# Fitting a minibinder to a PepSY domain

How does a small protein grip a surface where charge and grease sit side by side? That was the problem posed by this site on a PepSY domain-containing protein from Thermaceae. Arginines, lysines and glutamates lay among aromatic and aliphatic side chains, so a binder had to cover nonpolar surface while finding partners for any charges it took out of water.

Here was the target: MGLEQALEVAQRYLEQRPEPYKAELKYKRREGWLVWEFRLGGFEVWVDAQNGRVNYLRPRPIPPHARRPHLPFQQALSLARTLVPQVEKLELKPKEGLLIWEVRGGPQEIWLDAQSGRVLRRNP

And here was the starting binder, 66 residues long: QDEDEDEGESDEEELVTNLIALRAMRELGYKQKGIDLLTKNLKFLYKNAKGFSSSAKALFKEVISQ

Predicted complex (target, then binder):
Amino acid sequence: MGLEQALEVAQRYLEQRPEPYKAELKYKRREGWLVWEFRLGGFEVWVDAQNGRVNYLRPRPIPPHARRPHLPFQQALSLARTLVPQVEKLELKPKEGLLIWEVRGGPQEIWLDAQSGRVLRRNP
Amino acid sequence: QDEDEDEGESDEEELVTNLIALRAMRELGYKQKGIDLLTKNLKFLYKNAKGFSSSAKALFKEVISQ
Repeated sequence: MGLEQALEVAQRYLEQRPEPYKAELKYKRREGWLVWEFRLGGFEVWVDAQNGRVNYLRPRPIPPHARRPHLPFQQALSLARTLVPQVEKLELKPKEGLLIWEVRGGPQEIWLDAQSGRVLRRNP
Repeated sequence: QDEDEDEGESDEEELVTNLIALRAMRELGYKQKGIDLLTKNLKFLYKNAKGFSSSAKALFKEVISQ
């Protein structure tokens, strides 16, 4: 199940369509679940990447930097897809005095400036 | 502008944080399906992890029995 399908599941479960400030494909070793972990709308939600069910939900207050991002999730996702073949992580976070969208896809890690969308770092 | 991280969260931190969240959801009249889901996940964590403090165990028993 892809990121956007899983995001739709999370939004339907919440009965709202907030944009996330975190989306990450994770393997939860103890549970044996491969999940899309989202942070959106004041919650953390895990969507099972194999069966599309919501496996986890808890309240998680939205940090101030994520309430009205200058570059919103969907625009950051579009940019990330020009840089990596499969987006496995997209997270808005402060790093080294800047606000960034952290992107992972396979071996690649990329930082996008959360205001301009400029690539600040690419590794490798 | 703190980074919102829970990676590297210990089992005890996960248990206690989520028990507090569960209690808050009950008090605020949150949807029962969400309360049941978190309860199930906490029971799984308690059963399958080790090394919880006496206070964490007491909190688990207090909150889950409500």

Nothing was measured in a lab: the structures were computed, and every effect was judged from those predictions.

The binder began with an acidic loop that reached toward the target's basic residues, followed by two helices that lay against the site. We compared each mutant with the best design up to that point, which we'll call the working design.

## N18L

The N18L variant was predicted to bind the target more tightly than the starting design. In the binder's first helix, N18 had hydrogen-bonded to target Y56 and R58 while resting against R58. Leucine gave up the hydrogen bonds but kept the packing, perhaps because the hydrocarbon stretch of an arginine suits a nonpolar neighbor. We carried N18L forward.

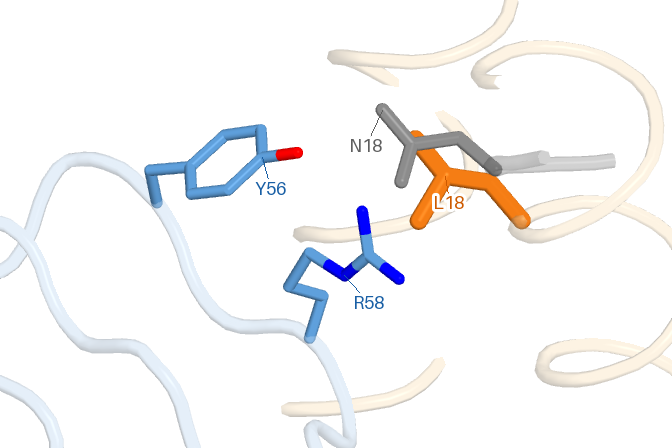
N18L beside target Y56 and R58, with the old side chain in gray, the new one in orange and target residues in blue. In every panel, a dashed line is a polar contact in that particular model; the text follows the consensus of the predictions, so the two can differ.

## D4Y/L37E

When D4Y/L37E was introduced, predicted binding was greatly weakened, and no reliable bound arrangement emerged. The binder's loop residue D4 had sat near the like charge of target E91, while L37, in the second helix, had nestled against target V54, N55 and Y56. Burying a carboxylate there seemed the likelier problem, but this pair could not separate the mutations.

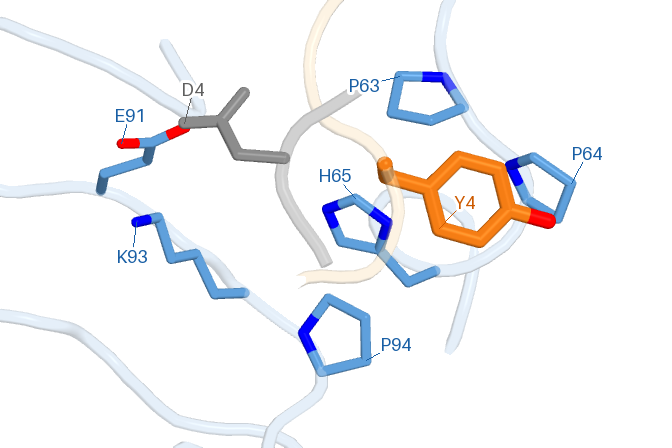
D4Y with target P63, P64, H65, E91, K93 and P94.

## G34E

The model suggested that G34E left affinity much higher than before. Glycine, in the binder's second helix, had only grazed target Y13 and L57, whereas glutamate lay against F43 and L57. Nearby, binder K33 gained backbone hydrogen bonds with target Y13, and farther away binder E14 formed a salt bridge with target R30.

Why would an acid suit such nonpolar neighbors? Its methylene groups may have filled the space glycine left empty, and replacing glycine may also have steadied the helix. G34E joined the working design.

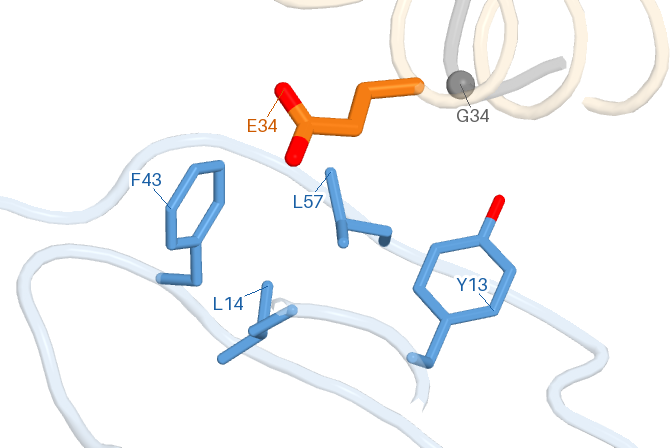
G34E among target Y13, L14, F43 and L57.

## E14D/L18R

The predicted effect of E14D/L18R on affinity was strongly detrimental, and the complex could not be modelled with confidence. In the first helix, E14 had paired with target R30 and L18 had leaned on target R58. Aspartate may have been too short to reach, or the new arginine may have been repelled by R58.

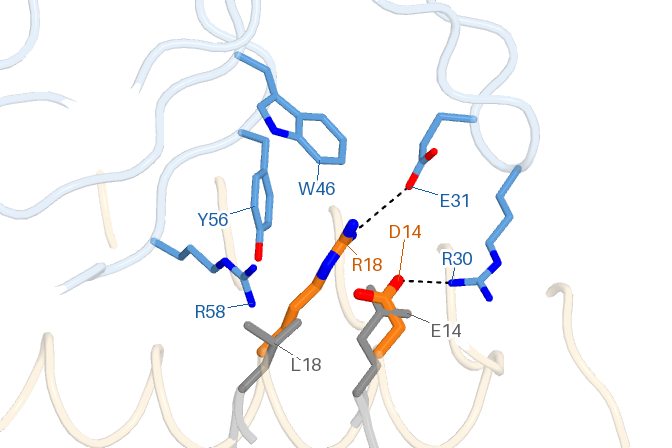
E14D/L18R with target R30, E31, W46, Y56 and R58.

## T17R/L45E

The T17R/L45E variant was predicted to bind far less tightly than the working design. Binder T17, in the first helix, had just brushed target R58, and L45, in the second, had just brushed target R30. The mutant docked differently, with R17 against target F43 and hydrogen-bonded to the backbone of G41, and E45 paired with target R58. These attractive-looking contacts belonged to a poorer arrangement overall, and neither mutation could be blamed individually.

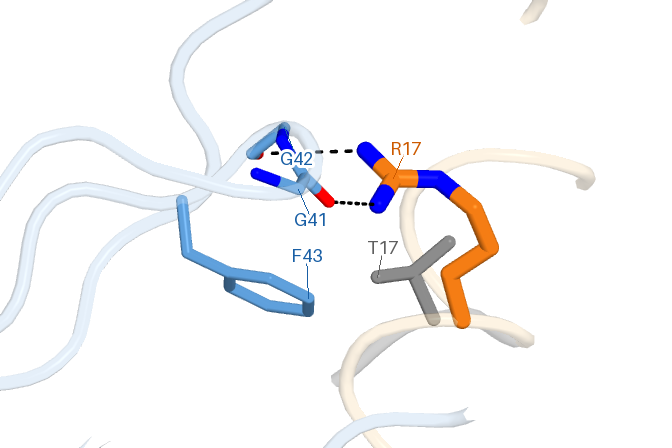
T17R near target G41, G42 and F43, with the earlier binder superimposed on the mutant.

## L18D

When L18D was introduced, predicted binding fell sharply, leaving no trustworthy placement for the binder. You might have expected an aspartate to welcome target R58 as a neighbor. But it removed the leucine that had rested on that arginine, and in this setting a short, strongly hydrated acid apparently could not compensate.

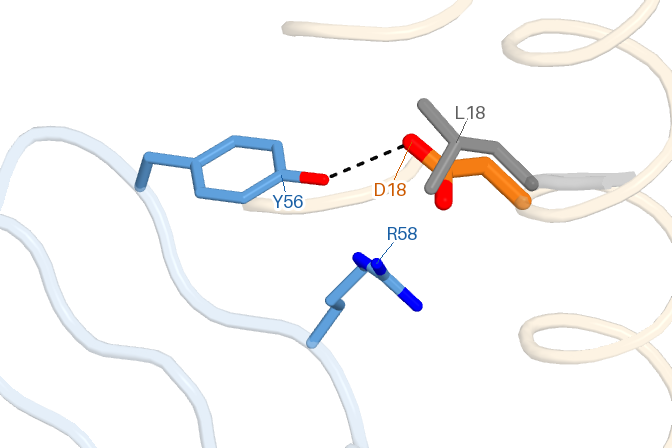
L18D beside target Y56 and R58.

## Q1Y/D6Q

The model suggested that Q1Y/D6Q left affinity much lower. At the binder's tip, Q1 had hardly met target P94, while D6 had formed a salt bridge with target R60 despite lying near the negative E44. Neither replacement held a stable contact, and the binder shifted. Losing the salt bridge was a plausible cause, though the tyrosine may have contributed.

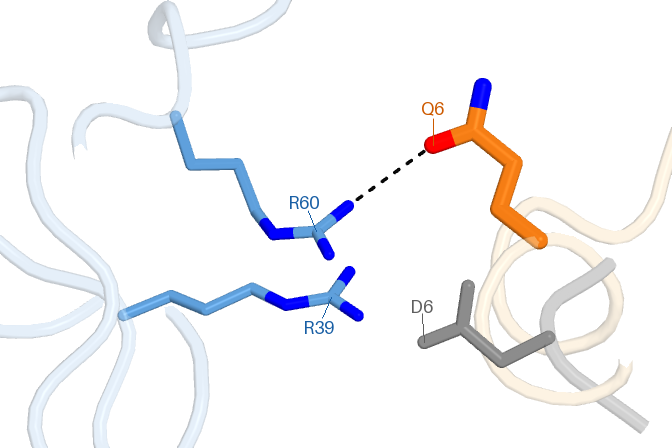
D6Q with target R39 and R60.

## D4E/E14Q

For D4E/E14Q, the expected effect on affinity was severely detrimental, with no dependable docking. In the working design, binder D4 had paired with target R39, close to the like-charged target E37, and binder E14 had paired with R30. One mutation lengthened an acid and the other neutralized one. Both mutants altering position 14 had now fared badly, which suggested a need for glutamate, although each carried a second mutation.

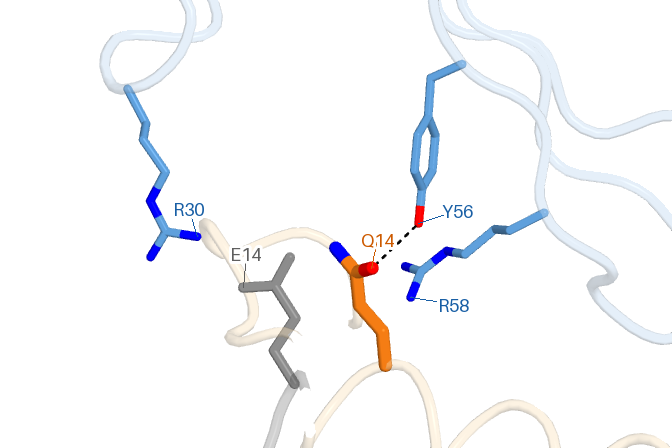
E14Q with target R30, Y56 and R58.

## T17R/L18D

The T17R/L18D variant was predicted to bind more tightly than the working design. Where threonine had scarcely reached target R58, R17 now lay against it despite their shared charge, and hydrogen-bonded to target Y56. D18 traded leucine's packing on R58 for its own hydrogen bond to Y56. Elsewhere, binder D6 gained a salt bridge with target R58, binder E14 came near the negative target E31, and binder F44 lost its packing against target R30.

Remember that L18D alone had been very costly in the same background. Arginine may have taken over the packing that leucine supplied, while the adjacent aspartate offset its positive charge. We never saw T17R alone, so we carried the pair forward and credited them together.

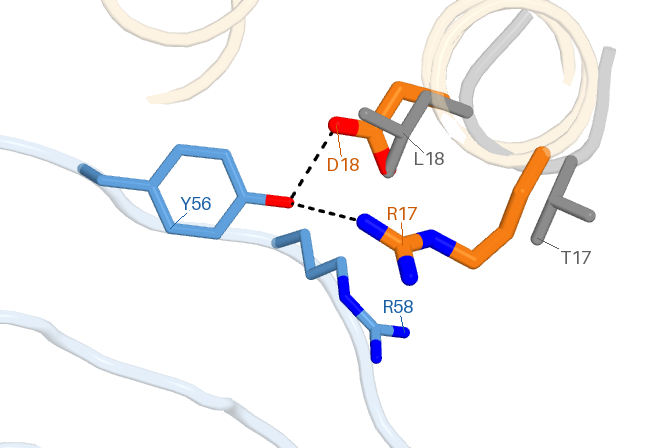
T17R/L18D beside target Y56 and R58.

## Q1E/D4N

When Q1E/D4N was introduced, predicted binding was essentially unchanged. Neither glutamine nor glutamate at binder position 1 settled against the target, and position 4 only skimmed target R39 and R60 as either residue. These loop positions seemed to contribute little here, and the working design stayed as it was.

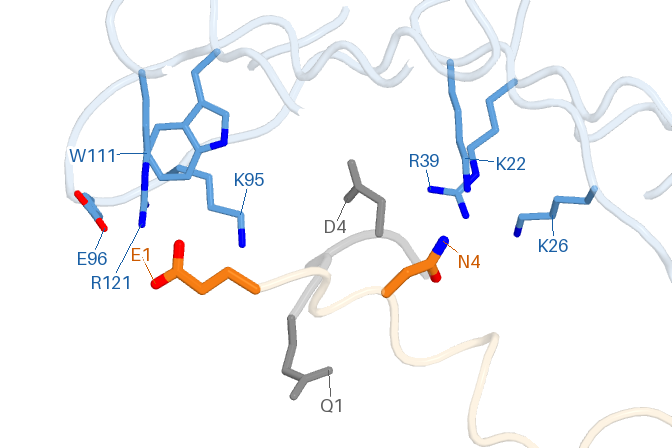
Q1E/D4N with target residues including K26, R39 and K95, with the earlier binder superimposed on the mutant.

## D2W/M25V

The model suggested that D2W/M25V left affinity far lower than before. Binder D2 had formed salt bridges with target K89, K93 and K95, with target E91 and E102 also close by. Tryptophan found no lasting contact. In the first helix, valine still touched target P59, as methionine had. That pointed toward the lost charge, although valine is also smaller and less comfortable in a helix.

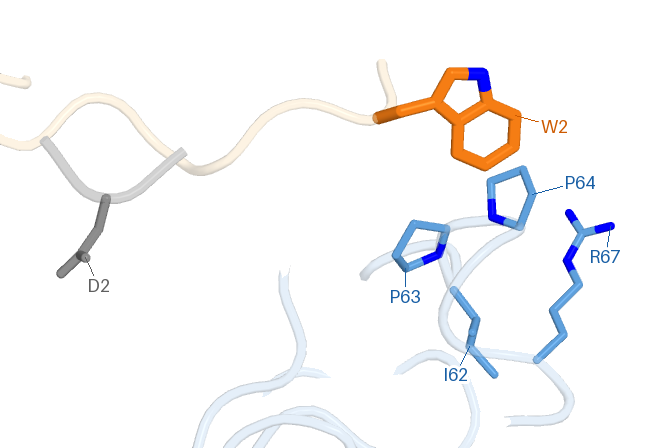
D2W with target I62, P63, P64 and R67, with the earlier binder superimposed on the mutant.

## D4H

No real effect on affinity was expected from D4H. The binder's aspartate had been at the fringe of target R39 and R60, and histidine made no persistent contact. As with asparagine, this design seemed able to spare the charge at position 4. We kept the working design.

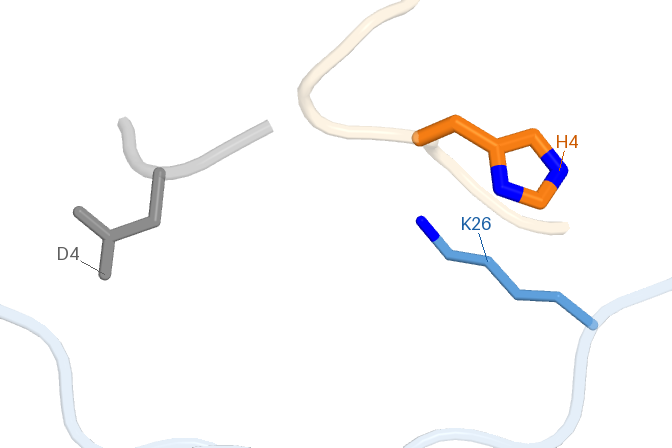
D4H near target K26, with the earlier binder superimposed on the mutant.

## E5D

The E5D variant was predicted to bind about as tightly as the working design. The binder's E5 had no regular partner, whereas aspartate formed a salt bridge with target R60. An exposed ion pair on a flexible loop may barely repay the water and freedom it costs. The mutation was not retained.

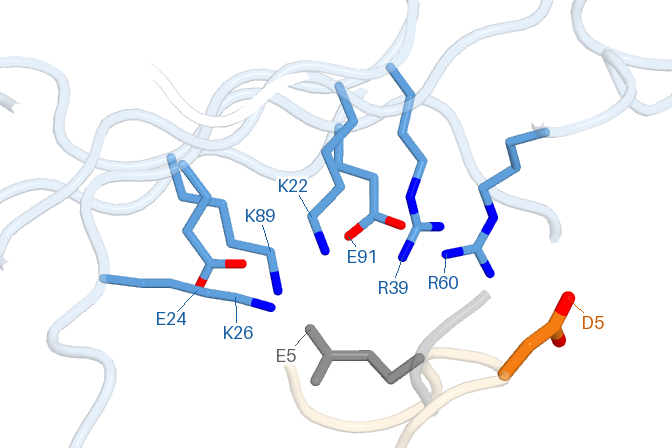
E5D with target residues including K26, R39, R60 and K89.

## L38E

When L38E was introduced, predicted binding was greatly weakened, and no convincing complex remained. L38, in the binder's second helix, had touched target Y56 and L57 only lightly, so direct contacts did not explain a loss this large. The leucine may have supported the binder's own fold, or a charge may have been unwelcome so near nonpolar surface.

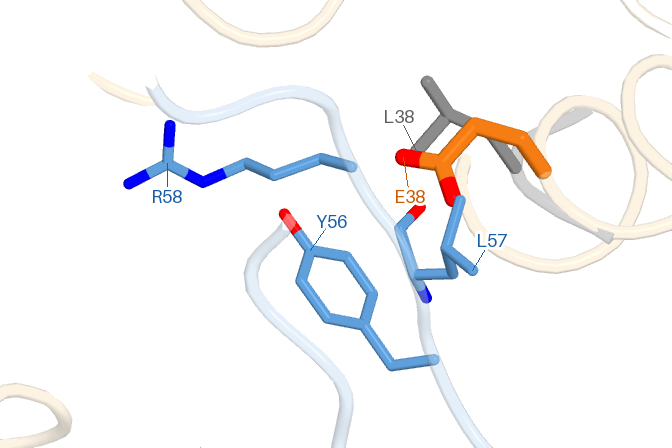
L38E near target Y56, L57 and R58, with the mutant placed in the earlier design's position.

## E5R/N41V

The model suggested that E5R/N41V left affinity much lower. Binder position 5 lacked a stable partner before and after. N41, in the second helix, had hydrogen-bonded to the backbone of target N55 and rested on Y56. Valine, unable to make that side-chain bond, met target W33 instead. The binder moved, bringing its D11 against target R30 and its L45 against target E31. The lost hydrogen bond may have held the helix in register, but reversing a loop charge could also have mattered.

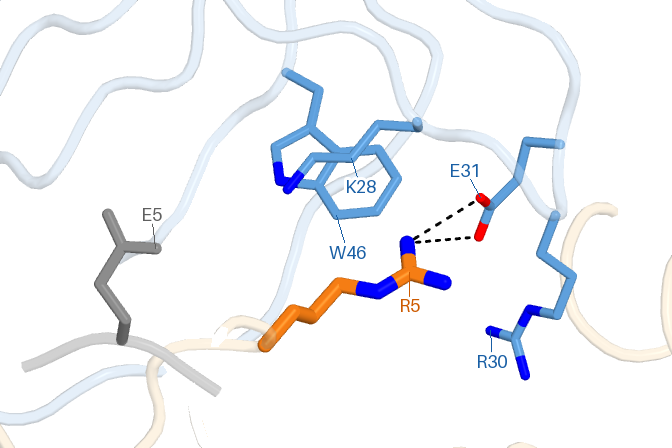
E5R with target K28, R30, E31 and W46, with the earlier binder superimposed on the mutant.

## F44H

For F44H, the computed effect on affinity was negligible. By now this phenylalanine in the binder's second helix only grazed target E31, and histidine held no consistent contact. There was apparently little to lose, and the working design stood.

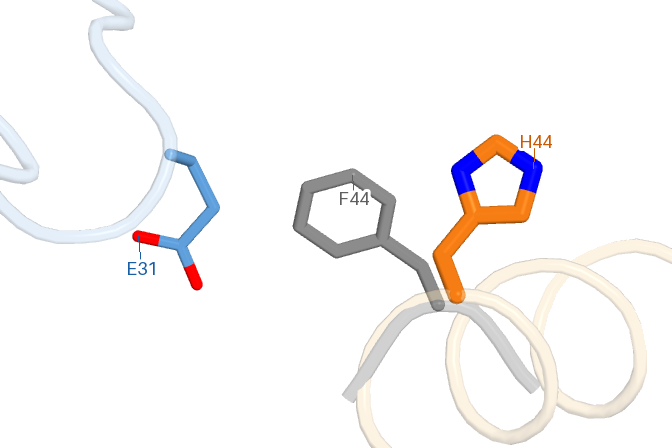
F44H beside target E31.

## L37E

The L37E variant was predicted to bind far less tightly than the working design, with no credible docking. Binder L37 had covered target V54, N55 and Y56, where a carboxylate would probably shed water without finding a countercharge. This time the mutation came alone, supporting our suspicion about D4Y/L37E. Notice the contrast with G34E: the same side chain, about a helical turn away, had filled a gap, while here it displaced a well-seated leucine.

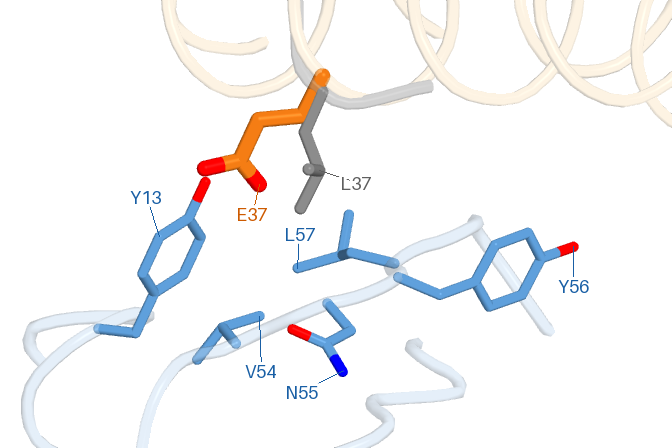
L37E with target Y13, V54, N55, Y56 and L57, with the mutant placed in the earlier design's position.

## F44Y

When F44Y was introduced, predicted binding stayed much the same. The binder's phenylalanine had brushed target E31, and tyrosine merely brushed R30. Like histidine, it suggested a tolerant position at the edge of the interface, and we did not keep it.

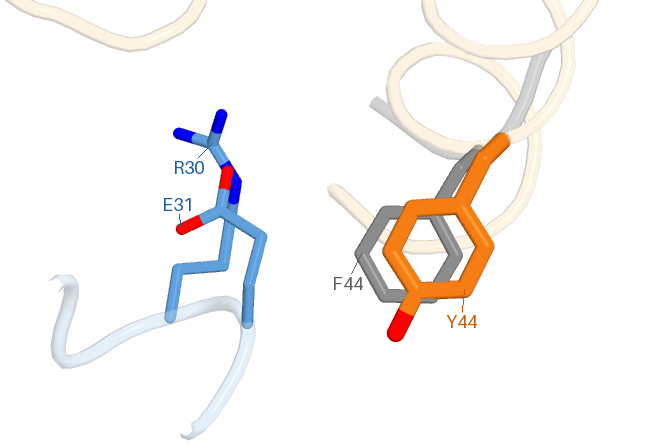
F44Y beside target R30 and E31.

## T17R/N18D/G34E

The best design overall carried T17R/N18D/G34E, with position 18 having passed through leucine. Its interface was confidently modelled, and it was predicted to bind far more tightly than the starting binder.

Its sequence was: QDEDEDEGESDEEELVRDLIALRAMRELGYKQKEIDLLTKNLKFLYKNAKGFSSSAKALFKEVISQ

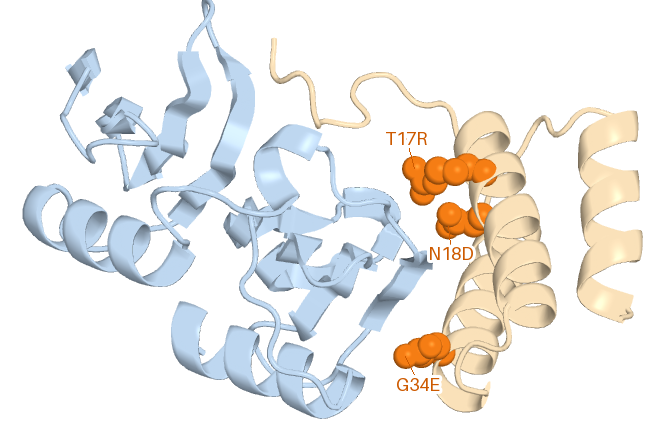
The whole final complex, with the target in pale blue, the binder in pale orange and side chains that differ from the start as orange spheres.

So what did this target want? The predictions favored a second helix seated closely on the target's residues 54 to 57. That meant a nonpolar L37, a side chain at 34 long enough to reach target F43 and L57, and probably N41's hydrogen bond to the backbone of target N55. Glutamate suited position 34 but was heavily penalized at 37 and 38.

On the first helix, the predictions favored something to lie against target R58: either leucine at 18, or arginine at 17 with aspartate at 18, both hydrogen-bonding to target Y56. Aspartate at 18 without that arginine was a change to avoid. Binder A21, M25 and Y30 covered target P59, and K31 and K33 paired with target E15, though none was tested alone.

Around this center, the predictions favored keeping particular acids: binder D2 by target K89, K93 and K95, D6 by target R58 and R60, and E14, alongside D11, by target R30. The evidence for D2, D6 and E14 came from double mutants, so it was less certain. Positions 1, 4, 5 and 44 accepted some substitutions in the final design without predicted gain, and even a new salt bridge at position 5 made no appreciable difference.